Mutating a minibinder against a PIN domain nuclease

The target is a PIN domain nuclease from Pseudomonadota, possibly a single domain of the protein: MLLLDTHILVWLDQGSDLLGNRARRTIEAAYLREEVGVAAVSFWEIGTLIEQERLEFAGVLHEWRVALLNTGFIEIPPDGAIALTAVSLKNFLGDPVDRLIAATTLAEEARLVTADDRLLGHRSIRTINGMI

The starting design is a 93-residue minibinder: MEEEKRKEIKKGAAEELIEFWKENNGDIIDPEKMREILEDVIEESDDIIDIILNVKRKLREELGDNFSKHQEKLNKFFKKLKKLFKKLFKKLQ

In silico complex, binder last:
């Protein structure tokens, strides 16, 4: 399974050139196998970014989420085990959302597509560089 | 070699999707406008996920607030699109 971090999800949806061609083809292969996921907390992060005017967004976020999931992405909600894993991450000073995404990746035994250098360099998290 | 076969298969898929659109969604966006959207997106990408997301984005731009009014019909269209391209791309393997 591939898990997309929040910005990768946004870049993919927008058709942004920031998402690298190698990452796109890796995501496509997983998508054809129905193995592309998103942590539910990413929608909270997107909502926060929109509210802070750090992400331009037109329309209703919940309707966008439903349409996106109906495209064929798997949404993974946090549970108590994911929450406690997020607290226990060593050598990672990311904010709570970053920690929850990392913990979700570990719980699913997934690979995380990300552009965050802190995640790309983390020993415990299997990652794919989203910018190449 | 395979590029020309891929183009023919994508063109056939686009025509089938336009016929589906005319019968089920023709009142949402003019079928000729929908053909324009499909042909532009399909020409620019070989990846099914990119095709689906780009068509969705262009439809949101065209419909604005009306996108949500038609979401159930649009979801059926995207399901048809995904199924058709997934089947056709398997033939190319």

Every structure here is computed rather than measured, and each effect on binding reflects how a prediction model rates the interface.

The first mutant is F89Y, in binder helix 4, where the phenylalanine has no steady contact with the target. The mutation is predicted to be beneficial, and this mutant becomes the template, the best design so far and the base for further mutations. The tyrosine finds no steady partner either. Elsewhere, binder Q71 comes to rest against target A67, and binder K86 loses its salt bridge to target E34. These contacts do not readily explain the gain.

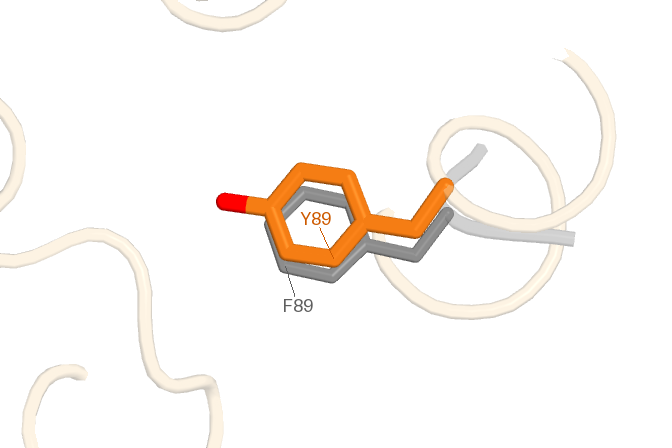
F89Y, with the old side chain gray and the new one orange; target residues, blue in the close-ups, are too distant to appear here. Each close-up shows one of several predicted models, with close polar atoms joined by dashes; the text counts only contacts that most of the models share.

I52Q replaces a helix 3 isoleucine that lies against target Y31. The mutant is inferior by the score and is set aside. The glutamine hydrogen bonds to target Y31 and touches target T71, while binder I48 loses contact with target L32. The new bond probably does not repay the cost of drawing an amide out of water and giving up nonpolar contact with the ring.

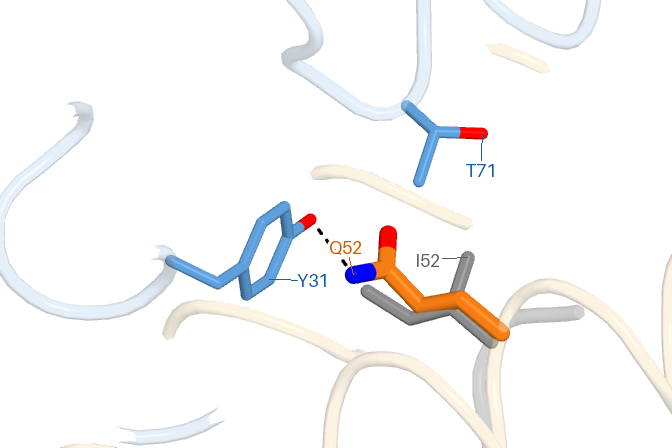
I52Q beside target Y31 and T71.

R57Y alters a helix 3 arginine that only grazes target D13 and Q14. It is predicted to diminish binding sharply, so the arginine stays. The mutant cannot be placed on the target with confidence, leaving no new contacts to interpret. Positive charge near target D13 may matter more than the light contact suggests, or the rigid ring may fit badly.

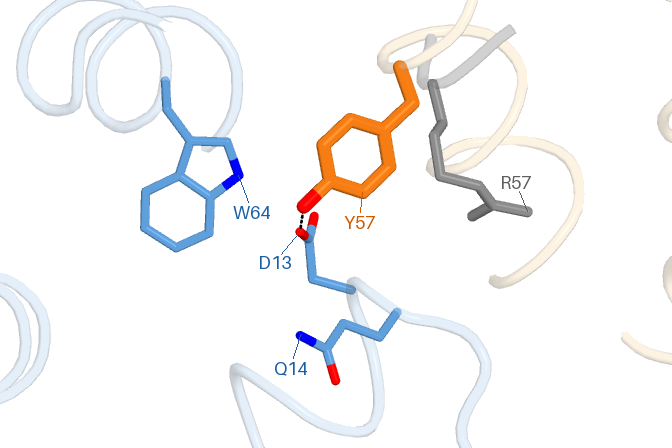
R57Y with target D13, Q14 and W64.

In K56H, the outgoing helix 3 lysine hydrogen bonds to target T71 and the backbone of target A67. The mutation is predicted to be roughly neutral, and the template is unchanged. Histidine sits against target W64 and A67, and binder R60 picks up contacts with target F57 and A58. The added packing seems to offset the loss of the hydrogen bonds and of contacts elsewhere.

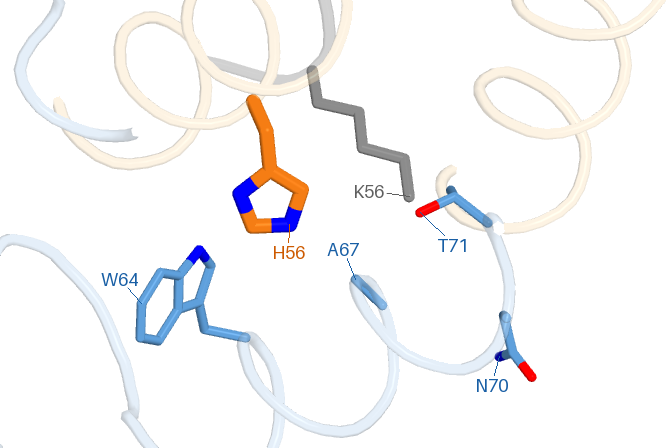
K56H among target W64, A67, N70 and T71.

I48Y changes the start of helix 3, where the isoleucine touches target L32 and its backbone hydrogen bonds to target E28. This is a far poorer predicted binder, and it is dropped. No reliable bound arrangement emerges. One possibility is that the large ring crowds the target and keeps the binder backbone from approaching target E28.

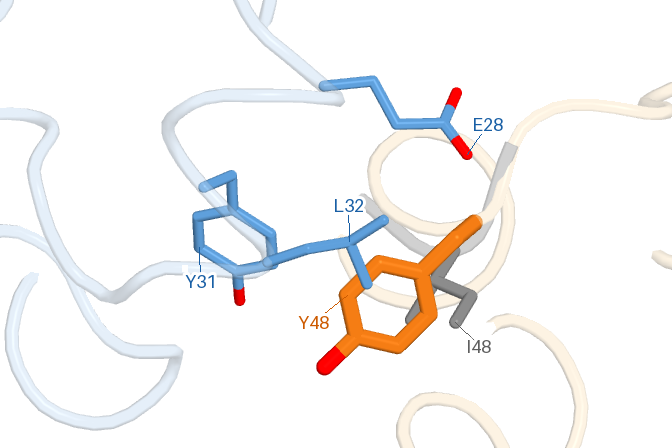
I48Y near target E28, Y31 and L32.

I52T returns to the binder isoleucine resting on target Y31. The mutation is predicted to be deleterious and is not kept. Threonine contacts target T71 instead, and binder K56 trades its hydrogen bonds for a salt bridge to target D13. Like glutamine, threonine is polar and gives up the packing on the tyrosine, which suggests that this spot needs hydrocarbon.

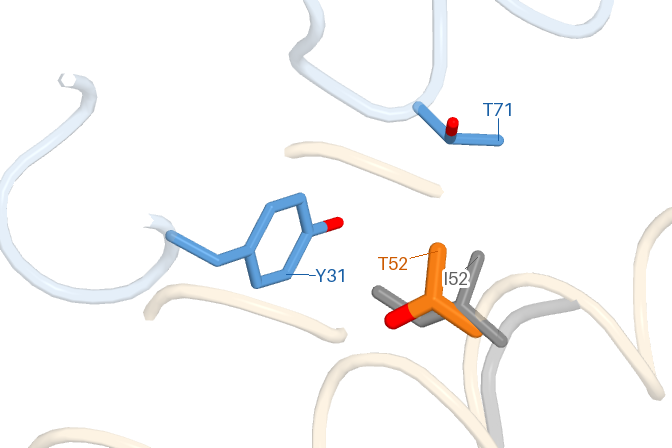
I52T beside target Y31 and T71.

I49K replaces a helix 3 isoleucine that nestles among target L12, Y31 and F73, its backbone hydrogen bonded to target E28. By the score the mutant is far inferior, and the template stands. Its position on the target is too uncertain to yield contacts. The likely problem is burying a charge in a hydrophobic patch, where little can replace the water it sheds.

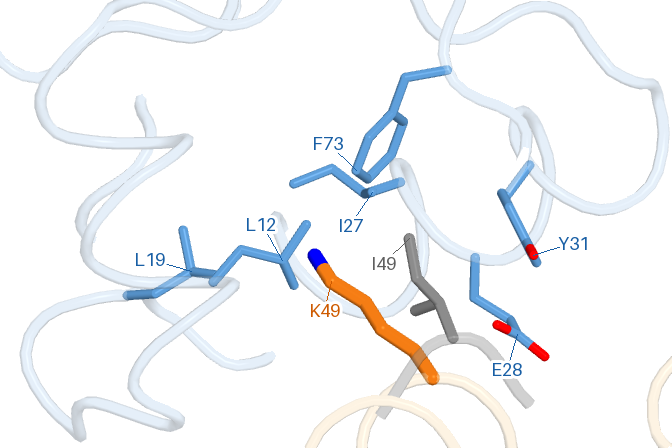
I49K laid onto the template's pose, with target L12, L19, I27, E28, Y31 and F73.

K56M again changes the binder lysine that hydrogen bonds to target T71 and the A67 backbone. It is predicted to boost binding greatly, and this mutant becomes the template. Methionine lies against target W64 and A67, while binder I49, I52 and L53 gain contacts with target I27, T71 and L68, respectively. Histidine reaches the same partners without benefit, so touching them is not enough. A flexible, nonpolar chain probably fits this surface better and lets helix 3 settle more closely.

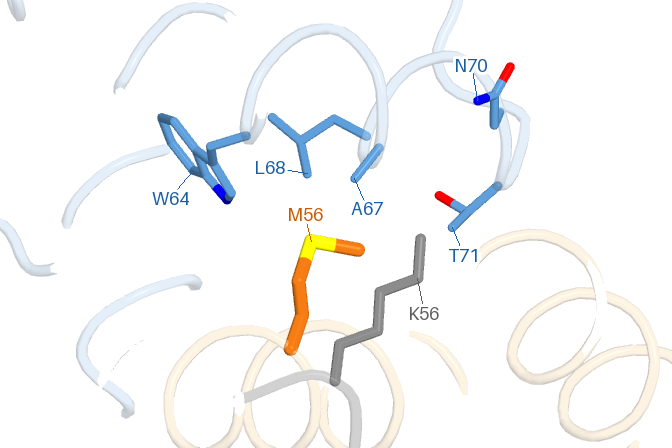
K56M among target W64, A67, L68, N70 and T71.

Q71F replaces a helix 4 glutamine that hydrogen bonds to both the side chain and the backbone of target E63. The result is a better predicted binder and is carried forward. Phenylalanine spreads over target E63, V66 and A67, and binder S68 regains a hydrogen bond to target E63. Covering the nonpolar valine and alanine plausibly outweighs the glutamine's bonds, especially with the serine supplying a polar partner.

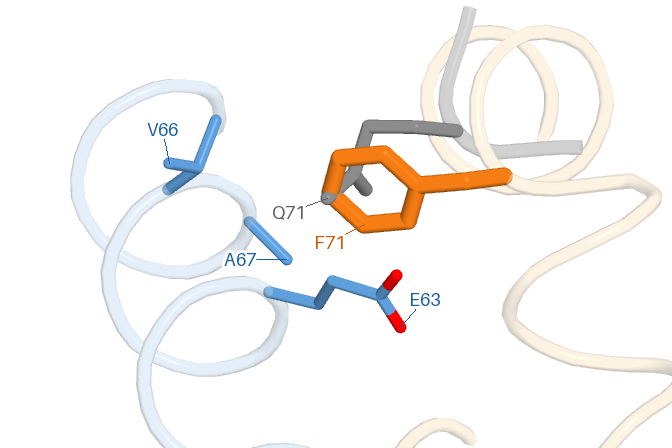
Q71F with target E63, V66 and A67.

I52S/L53V/F71K/K79E spans helices 3 and 4. In the template, binder I52 touches target Y31, and binder L53 sits among target L12, D13, L68 and F73. Binder F71 covers target E63, V66 and A67, and binder K79 leans on target N70. The combination is predicted to be strongly deleterious and is discarded. The serine only brushes target Y31, the valine no longer reaches target L68, the new lysine scarcely meets target E63, and the glutamate has no steady contact. Lost hydrophobic packing is the likely cause, though the blame cannot be assigned to any one mutation.

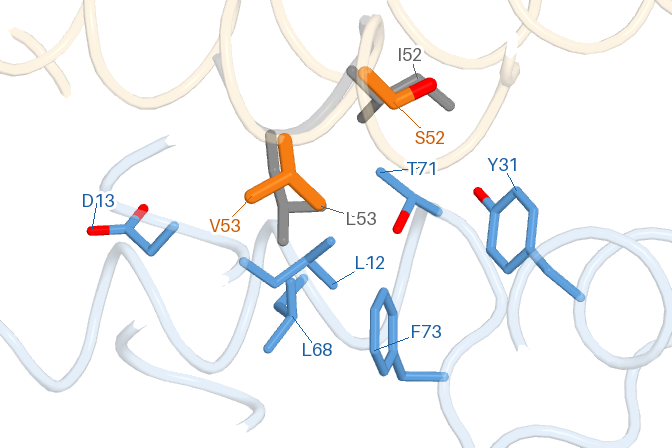
L53V and I52S with target L12, D13, Y31, L68, T71 and F73.

D50Y/L53M/R60D/S68D involves the same helices. Binder D50 forms a salt bridge with target R24, binder L53 occupies the site just described, and binder S68 hydrogen bonds to target E63. Binder R60 pairs with target D13, lies along target F57, A58 and W64, and hydrogen bonds to the A58 backbone. Together the mutations are predicted to diminish binding severely, and none is kept. The tyrosine shifts to target Q14 and G15, and the methionine retains target D13 and L68 but loses L12 and F73. Binder D60 sits near the like-charged target E63, while binder D68 has no steady partner. Broken salt bridges, repulsion and thinner packing may all contribute.

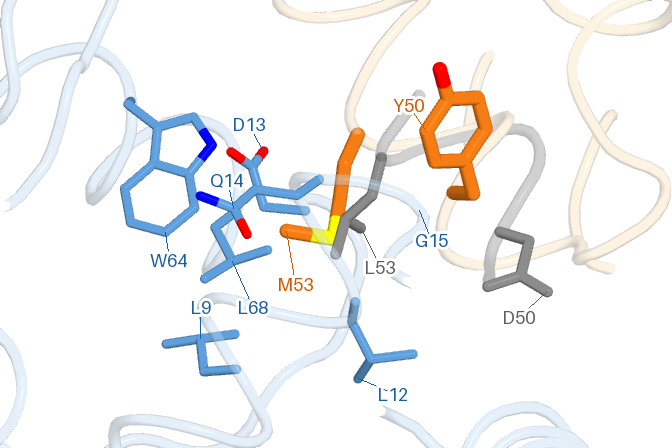
L53M and D50Y with target L9, L12, D13, Q14, G15, W64 and L68.

I48L/I49V/D50S/N75I changes the first turn of helix 3 and a position in helix 4. Binder I48 touches target L32, binder I49 touches target L12, Y31 and F73, and both backbones hydrogen bond to target E28. Binder D50 pairs with target R24, and binder N75 meets target N70 through packing and a backbone hydrogen bond. The mutant is superior by the score and takes over as the template. The leucine keeps its backbone bond and rests on target E28 and Y31, while the valine contacts target L12, I27 and Y31. The serine hydrogen bonds to target R24, and the new isoleucine lies on target A67 and N70. Binder R6 also gains a salt bridge to target E28, and a close approach of like charges between binder D47 and that glutamate disappears. Better packing and charge balance could both help, but the individual mutations' contributions cannot be separated.

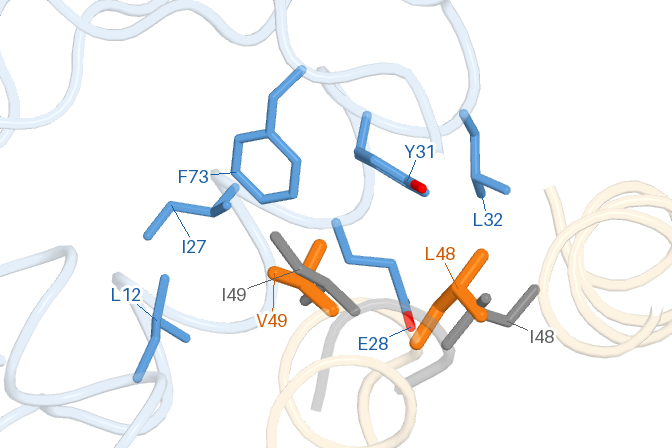
I49V and I48L with target L12, I27, E28, Y31, L32 and F73.

In E2D/R60G/E61A/F78L, binder E2 in helix 1 and E61 in helix 3 start out just skimming target R25 and A58, respectively. Binder R60 has its network with target D13, F57, A58 and W64, and binder F78 in helix 4 touches target A67. The mutant is a much poorer predicted binder, so the template is retained. Binder positions 2, 60 and 61 now lack steady contacts, and the leucine moves to target T71. Losing the arginine's network is a plausible cause, and glycine may also loosen the helix, but R60G is not tested alone.

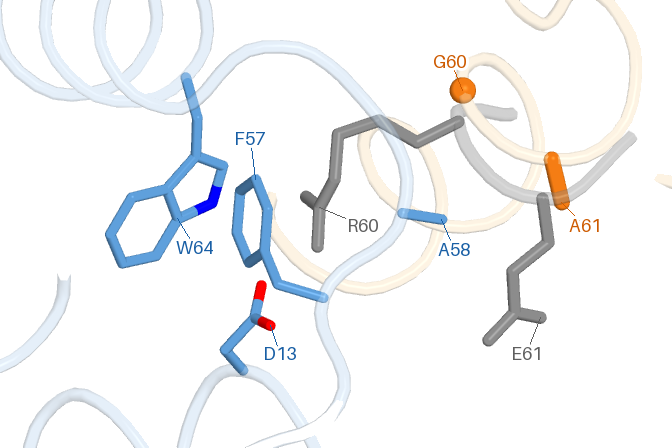
R60G and E61A with target D13, F57, A58 and W64.

L53K changes only the binder leucine surrounded by target L12, D13, L68 and F73. It is predicted to be highly deleterious, and the leucine remains. The prediction offers no trustworthy complex. Although target D13 could in principle pair with a lysine, the other neighbors are hydrophobic and probably tolerate a charge poorly.

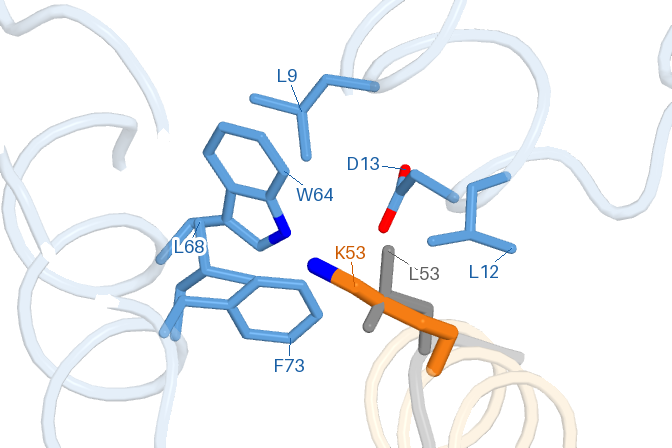
L53K among target L9, L12, D13, W64, L68 and F73.

F71A replaces the helix 4 phenylalanine, which in this template lies on target E63 and V66. The mutation is predicted to diminish binding and is not adopted. Alanine hardly reaches target E63 and leaves V66 uncovered. Farther off, binder R6 loses its salt bridge to target E28, while binder V49 gains contact with target F73. The result supports the idea that the ring's packing matters.

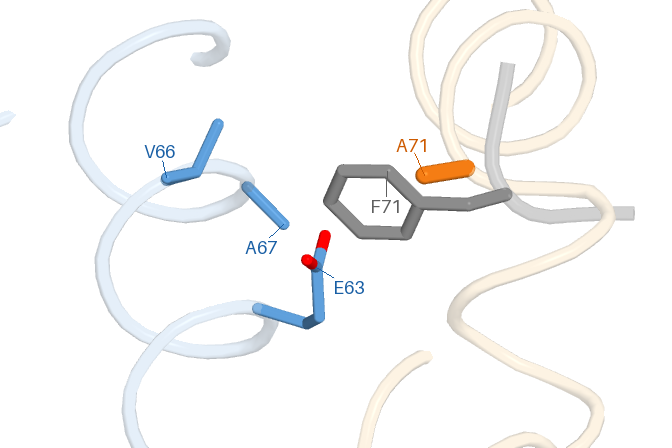
F71A with target E63, V66 and A67.

F71H exchanges that same binder phenylalanine, on target E63 and V66, for histidine. By the score this mutant is inferior, and the phenylalanine is kept. Histidine touches both residues and adds a hydrogen bond to target E63, with the same distant shifts seen for alanine. Since glutamine also bonds there yet trails phenylalanine, nonpolar surface appears more valuable than a hydrogen bond at this position.

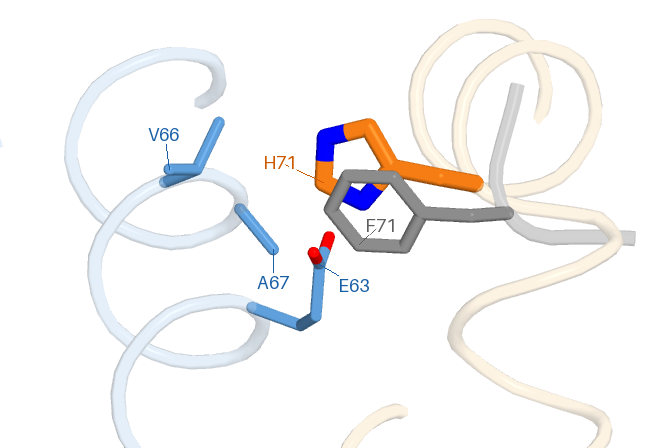
F71H with target E63, V66 and A67.

The best design overall is the last template, I48L/I49V/D50S/K56M/Q71F/N75I/F89Y, a far better predicted binder than the start, with a confidently modelled interface. Its sequence is: MEEEKRKEIKKGAAEELIEFWKENNGDIIDPEKMREILEDVIEESDDLVSIILNVMRKLREELGDNFSKHFEKLIKFFKKLKKLFKKLYKKLQ

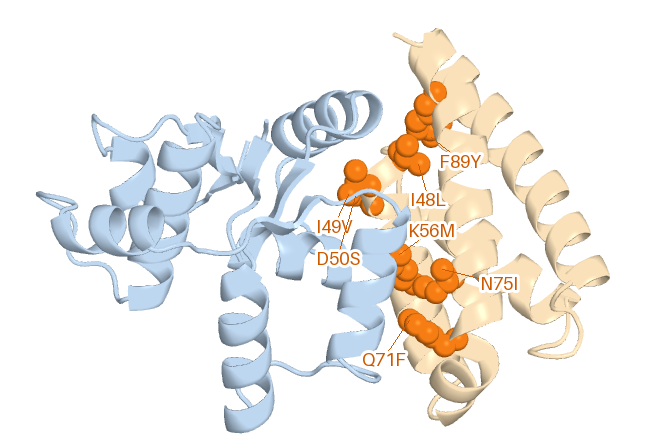
The final complex, with the target pale blue, the binder pale orange and side chains that differ from the start as orange spheres.

Against this target, the predictions favor a hydrophobic face on binder helix 3, laid across target L12, I27, Y31, A67, L68 and F73. Moderately sized nonpolar side chains suit it: leucine at binder position 48, valine at 49, isoleucine at 52, leucine at 53 and methionine at 56. From helix 4 they favor phenylalanine at 71, over target E63 and V66. The gains from binder M56 and F71 are shown by single mutations, whereas L48, V49, S50 and I75 are supported only as a group. Binder Y89 helps for unclear reasons, although it touches target E28 in the final complex.

Around this core, the predictions favor keeping binder R57 and R60 near target D13, and the best design also offers polar partners to target R24, E28 and E63. They disfavor lysine at binder positions 49 and 53, polar residues at 52, tyrosine at 48 or 57, and small or polar residues at 71. Replacing binder R60 also looks costly, though that evidence comes only from combined mutations. Where the target surface is nonpolar, they favor keeping hydrophobic contact over trading it for a hydrogen bond.